Mutations in an antibody Fv directed at a polyketide cyclase

Target, a polyketide cyclase from a Porticoccaceae bacterium: MAWDIFKKPDRVDWVPGVKHCIFDGEIRTLDFPGVGKIREKILCLDHDRKIIEYSCIETPGNLENHHAKIEIRGNPNNDSCTLVWTVIVSPKELEPFIEQSMLGCLGAINELLTAK

Starting Fv: VH: QVQLQQSDAELVKPGASVKISCKASGYTFTSDDIHWAKQKPEQGLEWIGYIDPKNGDTKYNEKFKGKATLTADKSSSTAYMQLNSLTSEDSAVYFCKRDYGDHWGQGTTLTVSS VL: DIQMTQSPASLSVSVGETVTITCRASENYVPYIAWYQQKQGKSPQLLVYAAMFLNDGVPSRFSGSGSGTQYSLKINSLQSEDFGSYYCQHPYYGHITFGGGTRLEIK

Predicted structure:
């Protein structure tokens, strides 16, 4: 259920403000009107473990390093799952901006998962 | 090297229409949206809308729906804004800009005068 | 839609002073605030992008900061060439919203 959001790298209805994405098999390019192009290299896509890892390689801003991982962990005792989203970024001063963007995405993800 | 060159100033009568051009060079025209903004004398900037030159898709500020029509010509790398039913309230400088960043056209002054 | 409340609307200061201009967003969204400088009769020029990054060629006396709903542009040791108008800009689901502007007058 939650993995359906992330299993295709070019799905971006969970990213607020992005109008579409093109994935060439290695790099996804997010078209963000008013912001520009954001390019992310897909480092790992593991459907069995429900893990996607990626790195932002082009964005507005002075981003030196970025590594992100999304993992969907199912709960075997009920129908719930846990989304674990880990990001490492440098310079460290970017952490609040990355966190704000992640919180916006989590809001959109929650809406997608609760839609009837 | 990126440049957005706008058409010359226009003096027009109320009720007429005008078409302002924005010619892009120094990048792939279809790769980025073109935005338009209005600025009345001694006033702030007001966003009009954007066009995606790849497919012609547009989005407008609600205030400008019916007033402005955005188009793009891929073969000439030129975006256009047509303003209809002109009144003195449309007298302003109009800018085109490439999506995000520092690439603005030089502005086109529109004067609507009886 | 997001609204950007920019303050002050105008400011008169002397060369060498420090100036802070603020923008408040009506809701928390993304941190892609841009700051522009506009000289009379010219198009706006980008100073700061993504809230805190200086555009190429912008003097280091300019700095941007903020997150959430509060953002600031600071000018240290103001120079005579810094007079003009300043605008913040925020994207919102394909819309662009500008702050109302700040006219910075020297003296």
């Amino acid at each position: 259920m939650a993995w359906d959001i992330f299993k295709k790298p070019d799905r971006v209805d969970w990213v607020p403000g992005v109008k579409h994405c093109i994935f060439d098999g290695e790099i996804r390019t997010l078209d963000f009107p008013g912001v520009g192009k954001i390019r992310e290299k897909i480092l790992c896509l593991d459907h069995d473990r429900k893990i996607i890892e990626y790195s932002c390689i082009e964005t507005p801003g002075n981003l030196e390093n970025h590594h992100a991982k999304i993992e969907i962990r199912g709960n075997p005792n009920n129908d719930s799952c846990t989304l674990v989203w880990t990001v490492i970024v440098s310079p460290k001063e970017l952490e609040p901006f990355i966190e704000q963007s992640m919180l916006g995405c989590l809001g959109a993800i929650n809406e997608l998962l609760t839609a009837k | 090297q990126v440049q957005l060159q706008q058409s010359d100033a226009e003096l027009v009568k109320p009720g007429a229409s005008v078409k302002i051009s924005c010619k892009a060079s120094g990048y792939t025209f279809t790769s980025d949206d073109i935005h338009w903004a209005k600025q009345k004398p001694e006033q702030g900037l007001e966003w009009i809308g954007y066009i995606d030159p790849k497919n012609g898709d547009t989005k407008y500020n609600e205030k400008f729906k019916g007033k402005a029509t955005l188009t793009a010509d891929k073969s000439s790398s030129t975006a256009y804004m047509q303003l209809n039913s002109l009144t003195s309230e449309d007298s302003a400088v109009y800018f085109c800009k490439r999506d995000y960043g520092d690439h603005w056209g030089q502005g086109t002054t529109l004067t609507v005068s009886s | 839609d997001i609204q950007m409340t920019q303050s002050p609307a105008s400011l008169s200061v002397s060369v060498g002073e420090t100036v802070t201009i603020t923008c408040r967003a009506s809701e928390n969204y993304v941190p892609y605030i841009a700051w522009y400088q506009q000289k009379q009769g010219k198009s706006p020029q980008l100073l700061v992008y993504a809230a805190m990054f200086l555009n190429d060629g912008v003097p280091s006396r300019f700095s941007g900061s903020g997150s959430g709903t509060q953002y600031s542009l600071k000018i240290n040791s103001l120079q005579s060439e810094d007079f003009g108008s300043y605008y913040c800009q925020h994207p919102y689901y394909g819309h662009i919203t500008f702050g109302g502007g700040t006219r910075l007058e020297i003296k």

The target site comprises loop residues 16–18, 33–34 and 60–62, strand residues including K19, F32, V35 and K37, and a helical surface from L94 to G104. Numbering is sequential along each chain; binder residues are marked VH or VL, and unmarked residues are the target's. All structures and outcomes here are computed, not measured. The starting Fv, which cannot be placed reliably on the target, is the first running best.

Design 1. With Y to W at VH position 100 and P to W at VL position 31, the Fv is predicted to come out behind the running best. Neither version docks convincingly, so contacts cannot explain the difference.

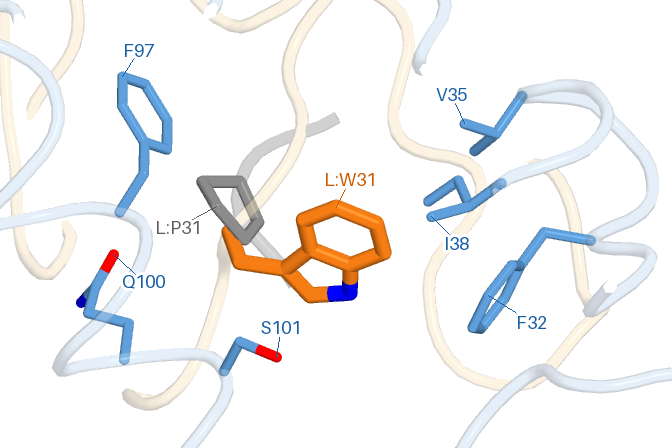
VL P31W near target F97, Q100 and S101, with the old side chain gray, the new one orange and target residues blue. Each close-up shows one of several predicted models, with close polar atoms joined by dashes; the text follows the consensus of the predictions, so the two can differ.

Design 2. The VL variant with V to F at position 30, F to L at 53 and P to T at 91 is modelled as a stronger binder and becomes the running best. A defined pose emerges: VL F30 lies against F97, Q100 and S101, VL L53 grazes L94, and VL T91 meets G34. The new ring plausibly anchors the helical surface, although credit cannot be divided.

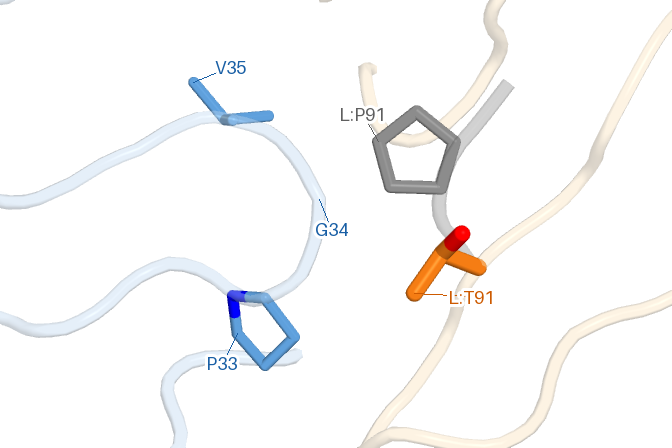
VL P91T beside target P33, G34 and V35.

Design 3. Carrying Y to D at VH position 100, Y to N at VL 32 and Y to F at VL 93, the Fv greatly underperforms the running best in predicted binding. The pose dissolves. VH Y100 had covered G36 and VL Y93 G17, while VL Y32 had hydrogen-bonded to the P16 backbone and touched P16, G17, F32 and V35. Small polar residues probably cannot replace so much ring surface.

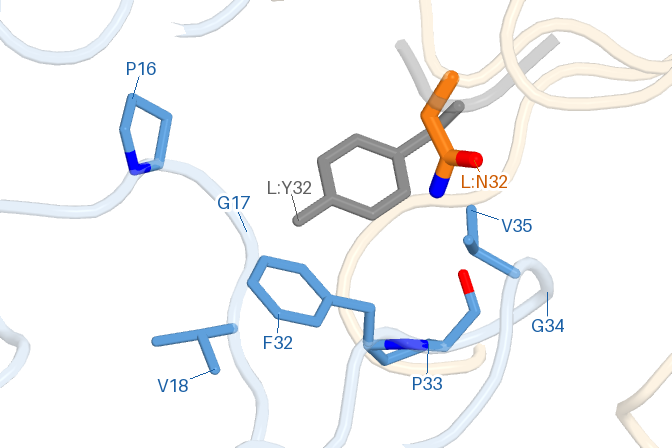
VL Y32N, overlaid on the earlier pose, with target P16, G17, F32 and V35.

Design 4. Given P to F at VL position 31, L to F at VL 53 and I to H at VL 96, expected binding is greatly improved, making this the running best. VL F31 spans F97, Q100 and S101, where proline reached only F97. The restored VL F53 engages L94 and F97, and VL H96 now brushes P33. VL F30 shifts to P16 and G104, VH D32 gains a salt bridge to K37, and VL A50 loses V35. Broader aromatic coverage of the helical surface is a likely contributor.

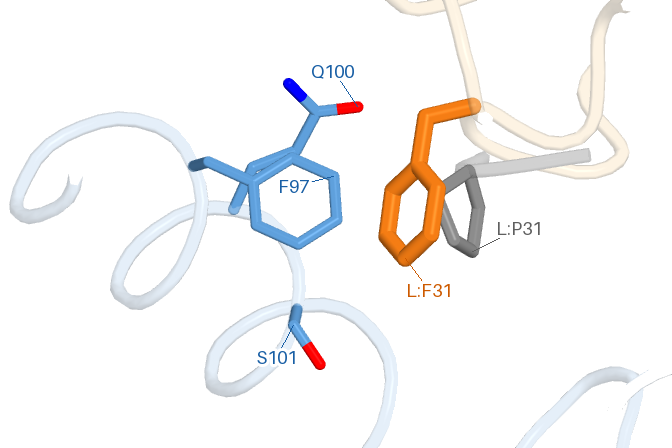
VL P31F with target F97, Q100 and S101.

Design 5. In VL, Y to F at position 32, Y to L at 92 and Y to F at 93 appear to compromise predicted binding severely. No reliable pose remains. VL Y32 and VL Y92 had hydrogen-bonded to the backbone of P16 and G17, respectively, and VL Y93 had rested against V18, K19 and P33. All the replacements lack hydroxyls, suggesting that this loop needs polar partners as well as nonpolar cover.

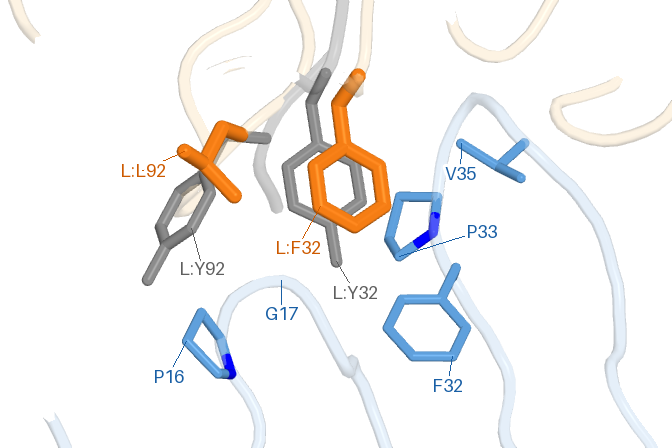
VL Y32F and Y92L with target P16, G17, F32, P33 and V35.

Design 6. Changing S to E at VH position 31, F to V at VL 31 and Y to N at VL 93 hurts computed binding badly. Docking becomes uncertain. VH S31 had bonded to K37 through its backbone, which glutamate retains, so losing the VL rings over F97 and P33 may matter more.

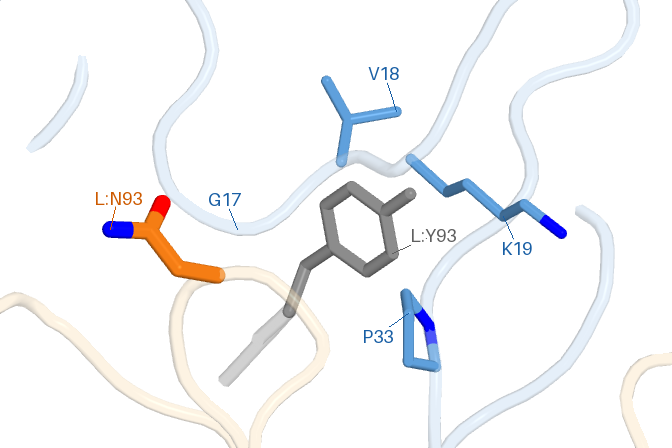
VL Y93N, overlaid on the earlier pose, with target G17, V18, K19 and P33.

Design 7. With F to Y at VL position 31 and Y to W at VL 32, the Fv should fall behind the running best in predicted binding. VL Y31 keeps its contacts and adds a hydrogen bond to S101. VL W32 keeps the backbone bond to P16 but no longer packs against that residue. The larger ring may fit less well, and the added bond brings no net benefit.

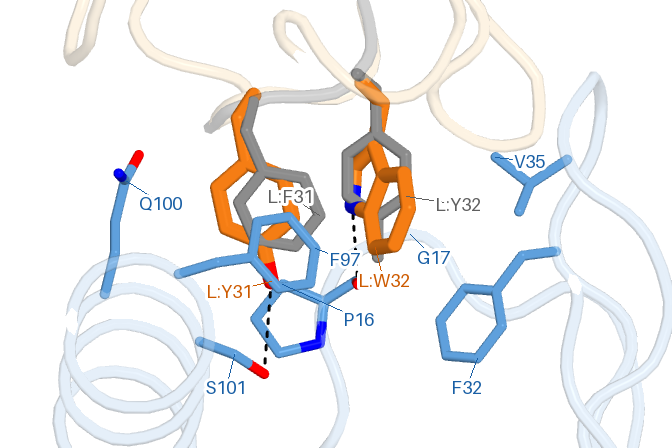
VL F31Y and Y32W with target P16, G17, F32, F97 and S101.

Design 8. The variant with Y to E at VH position 100, F to M at VL 53 and T to D at VL 91 is modelled as a much weaker binder. It has no settled pose. VH Y100 had covered G34–G36, VL F53 had met L94 and F97, and VL T91 had bonded to the P33 backbone. Carboxylates probably suit the uncharged P33–G36 stretch poorly, since burying them is costly.

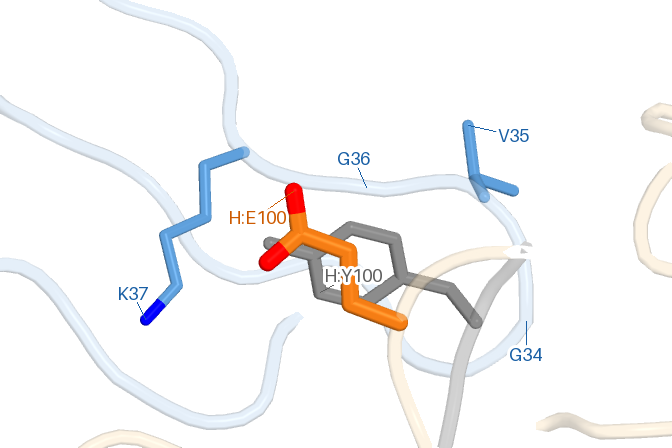
VH Y100E, overlaid on the earlier pose, with target G34 through K37.

Design 9. Carrying Y to D at VL position 32 and Y to F at VL 49, the Fv falls far short of the running best in predicted binding. VL D32 only skims G17, giving up P16, F32 and V35. Framework residue VL F49 still touches V35 and P60 but lacks the hydroxyl to bond with the G61 backbone. The VH D32–K37 salt bridge and the VL T91–P33 bond also disappear, suggesting wider loosening.

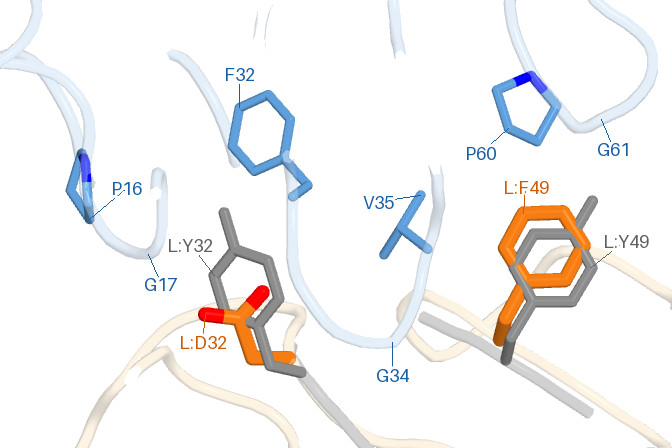
VL Y32D and Y49F with target P16, G17, F32, V35, P60 and G61.

Design 10. Given D to S at VH position 33, T to R at VL 91 and Y to F at VL 92, expected binding is sharply diminished. The Fv cannot be placed reliably. Serine cannot form the salt bridge of VH D33 to K19, phenylalanine lacks the hydroxyl of VL Y92 beside G17, and arginine may crowd P33 and G34.

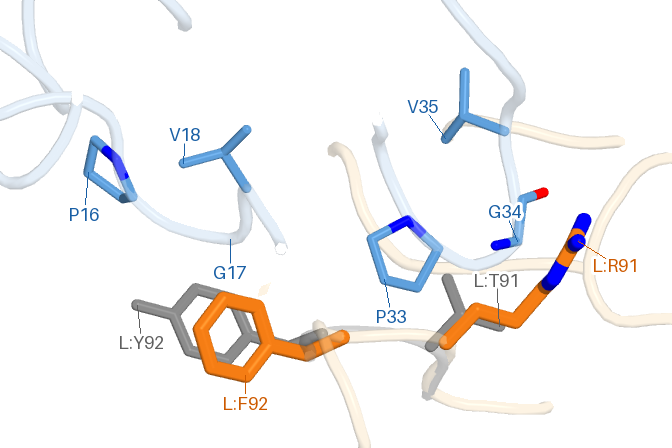
VL T91R and Y92F, overlaid on the earlier pose, with target P16, G17, P33 and G34.

Design 11. Together, D to F at VH position 32, Y to K at VH 100 and Y to H at VL 32 appear to weaken predicted binding greatly. VH F32 forfeits the K37 salt bridge, VH K100 reaches only G36, and VL H32 keeps just G17 and F32. VL A50 regains V35, but the VH S31–K37 and VL Y49–G61 hydrogen bonds are lost. Both charge pairing and ring coverage seem to suffer.

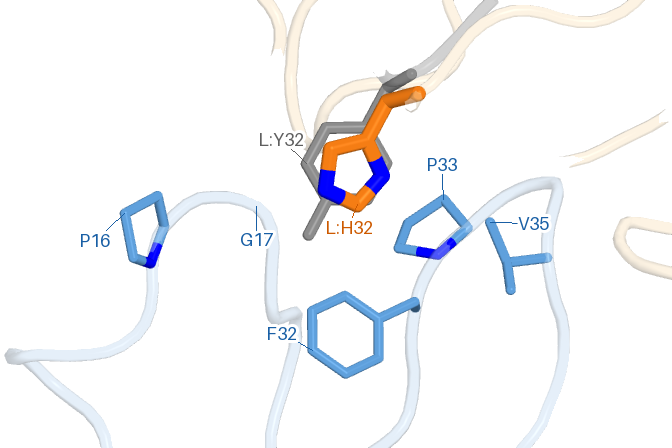
VL Y32H with target P16, G17, F32, P33 and V35.

Design 12. Changing T to Y at VL position 91 and Y to F at VL 93 is computed to hurt binding severely. The pose is lost. Tyrosine may be too bulky where threonine fitted against P33 and G34, although removing the VL Y93 hydroxyl near K19 could also contribute.

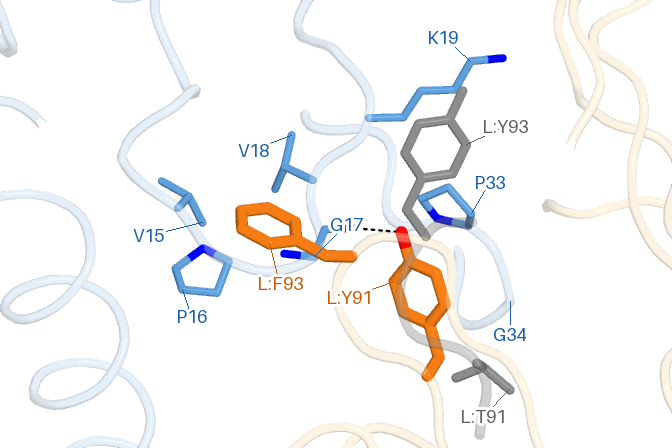
VL T91Y and Y93F with target G17, V18, K19, P33 and G34.

Design 13. With F to H at VL position 53, Y to S at VL 92 and Y to V at VL 93, the Fv is predicted to finish far behind the running best. No dependable pose forms. Histidine is a more polar partner for L94 and F97, and the shorter residues probably leave P16–K19 uncovered.

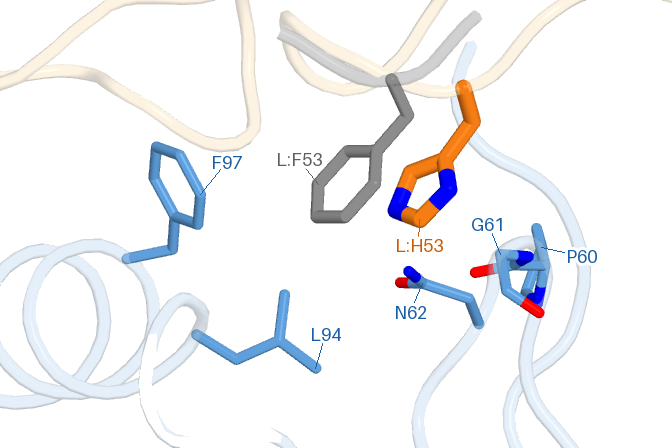
VL F53H with target P60, G61, N62, L94 and F97.

Design 14. The variant with D to P at VH position 99, F to Y at VL 30 and T to H at VL 91 is modelled as a far weaker binder. Its placement is uncertain. VH D99 had sat near the like-charged D31, but also touched P33 and bonded to the G34 backbone. Proline may distort that loop, histidine may crowd P33, and tyrosine adds polarity beside P16 and G104.

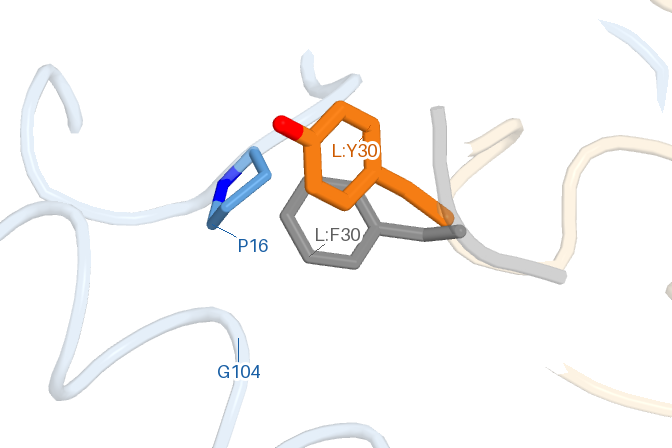
VL F30Y, overlaid on the earlier pose, with target P16 and G104.

Design 15. Carrying D to W at VH position 33, F to W at VL 30 and F to H at VL 31, the Fv trails the running best by far in predicted binding. Both VL rings keep their contacts, and VL H31 adds a bond to S101. VH W33 rests against K19 and P33 but forms no salt bridge. The VH D52–K19, VH D32–K37 and VH S31–K37 links also vanish, pointing to lost lysine pairing as the likely cost.

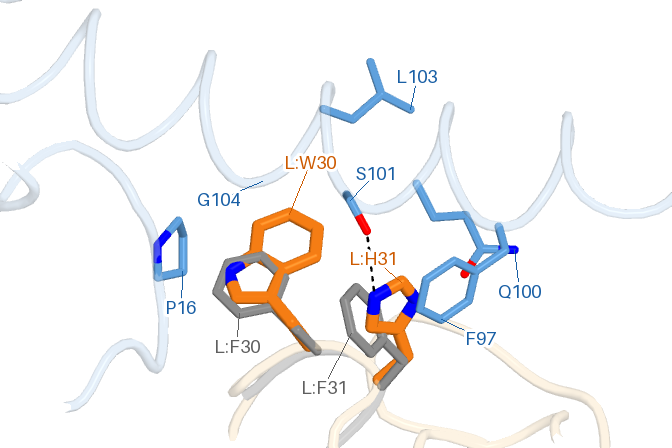
VL F30W and F31H with target P16, F97, Q100, S101 and G104.

Design 16. Given F to G at VL position 30, F to L at VL 31 and F to N at VL 53, expected binding is greatly reduced. VL G30 leaves P16 and G104, VL L31 loses S101, and VL N53 merely grazes F97. VH Y100 and VL Y32 also lose V35, so the phenylalanines may help seat their neighbors.

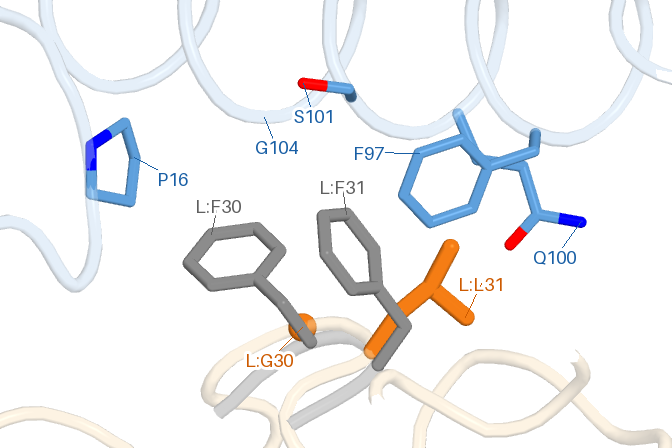
VL F30G and F31L with target P16, F97, Q100, S101 and G104.

Design 17. Together, D to V at VH position 99, Y to L at VL 32 and Y to H at VL 49 appear to compromise predicted binding heavily. Docking is again unresolved. The original residues hydrogen-bonded to the backbone at G34, P16 and G61, respectively; valine and leucine have no polar side-chain groups, and histidine may be too short.

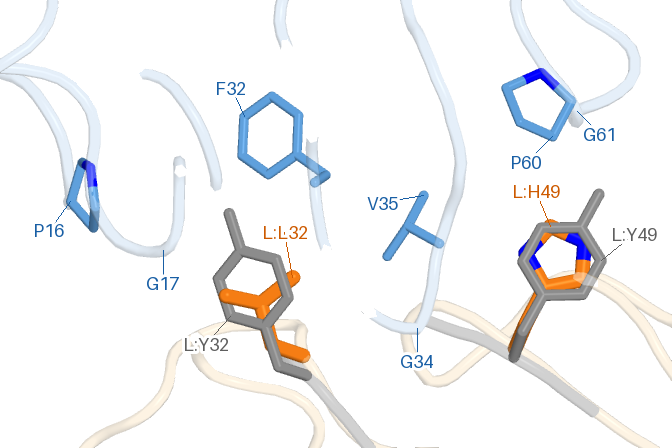
VL Y32L and Y49H with target P16, G17, F32, V35, P60 and G61.

Design 18. Changing D to N at VH position 102 and I to V at VL 33 helps computed binding, and this becomes the running best. Neither position contacts the target steadily, before or after. VL A50 regains V35 and VL F31 loses Q100, but these shifts do not clearly explain the gain.

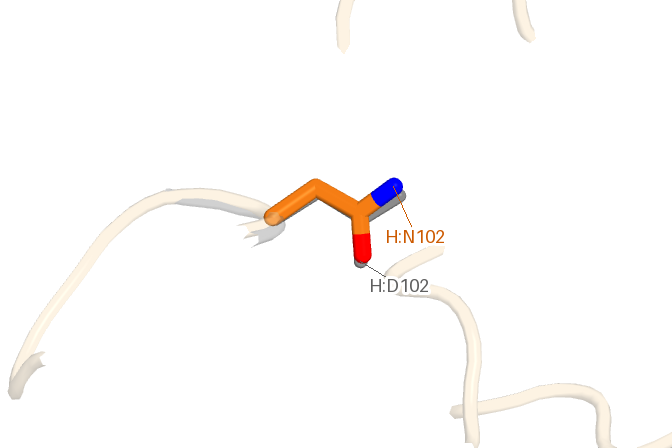
VH D102N, with no target residue close enough to be drawn.

Design 18 is the best overall, with a confidently modelled interface and predicted binding far above that of the starting Fv. It carries the mutations of designs 2, 4 and 18, which amount to VH D102N and VL V30F, P31F, I33V, P91T and I96H.

Final Fv: VH: QVQLQQSDAELVKPGASVKISCKASGYTFTSDDIHWAKQKPEQGLEWIGYIDPKNGDTKYNEKFKGKATLTADKSSSTAYMQLNSLTSEDSAVYFCKRDYGNHWGQGTTLTVSS VL: DIQMTQSPASLSVSVGETVTITCRASENYFFYVAWYQQKQGKSPQLLVYAAMFLNDGVPSRFSGSGSGTQYSLKINSLQSEDFGSYYCQHTYYGHHTFGGGTRLEIK

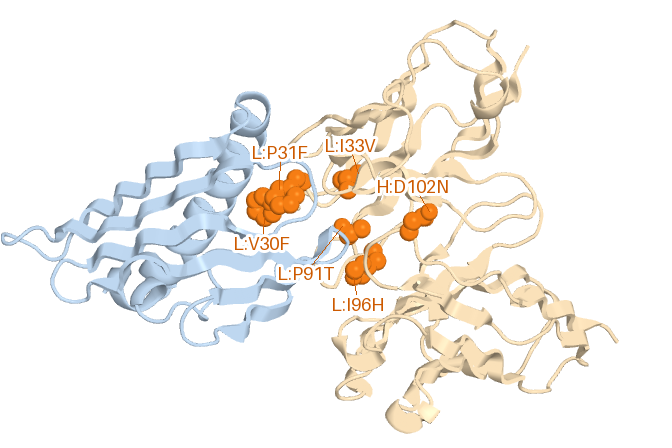
The final complex, with the target pale blue, the binder pale orange and side chains that differ from the start as orange spheres.

Because mutations always came in groups, preferences at single positions are inferences. The predictions favor phenylalanine at VL 30, 31 and 53 to cover P16 and the helical surface around F97. They favor tyrosine at VL 32, 92 and 49, combining ring contact with hydrogen bonds to the backbone at P16, G17 and G61, and at VL 93 and VH 100 to cover P33 and G34–G36. Compact polar residues suit the P33–G34 backbone, as with VL T91 and VH D99, while aspartates at VH 32, 33 and 52 pair with K37 and K19. The predictions disfavor shrinking the contact rings, stripping tyrosine hydroxyls, adding bulk at VL 91, placing new charges against P33–G36 and removing the acidic partners of the lysines.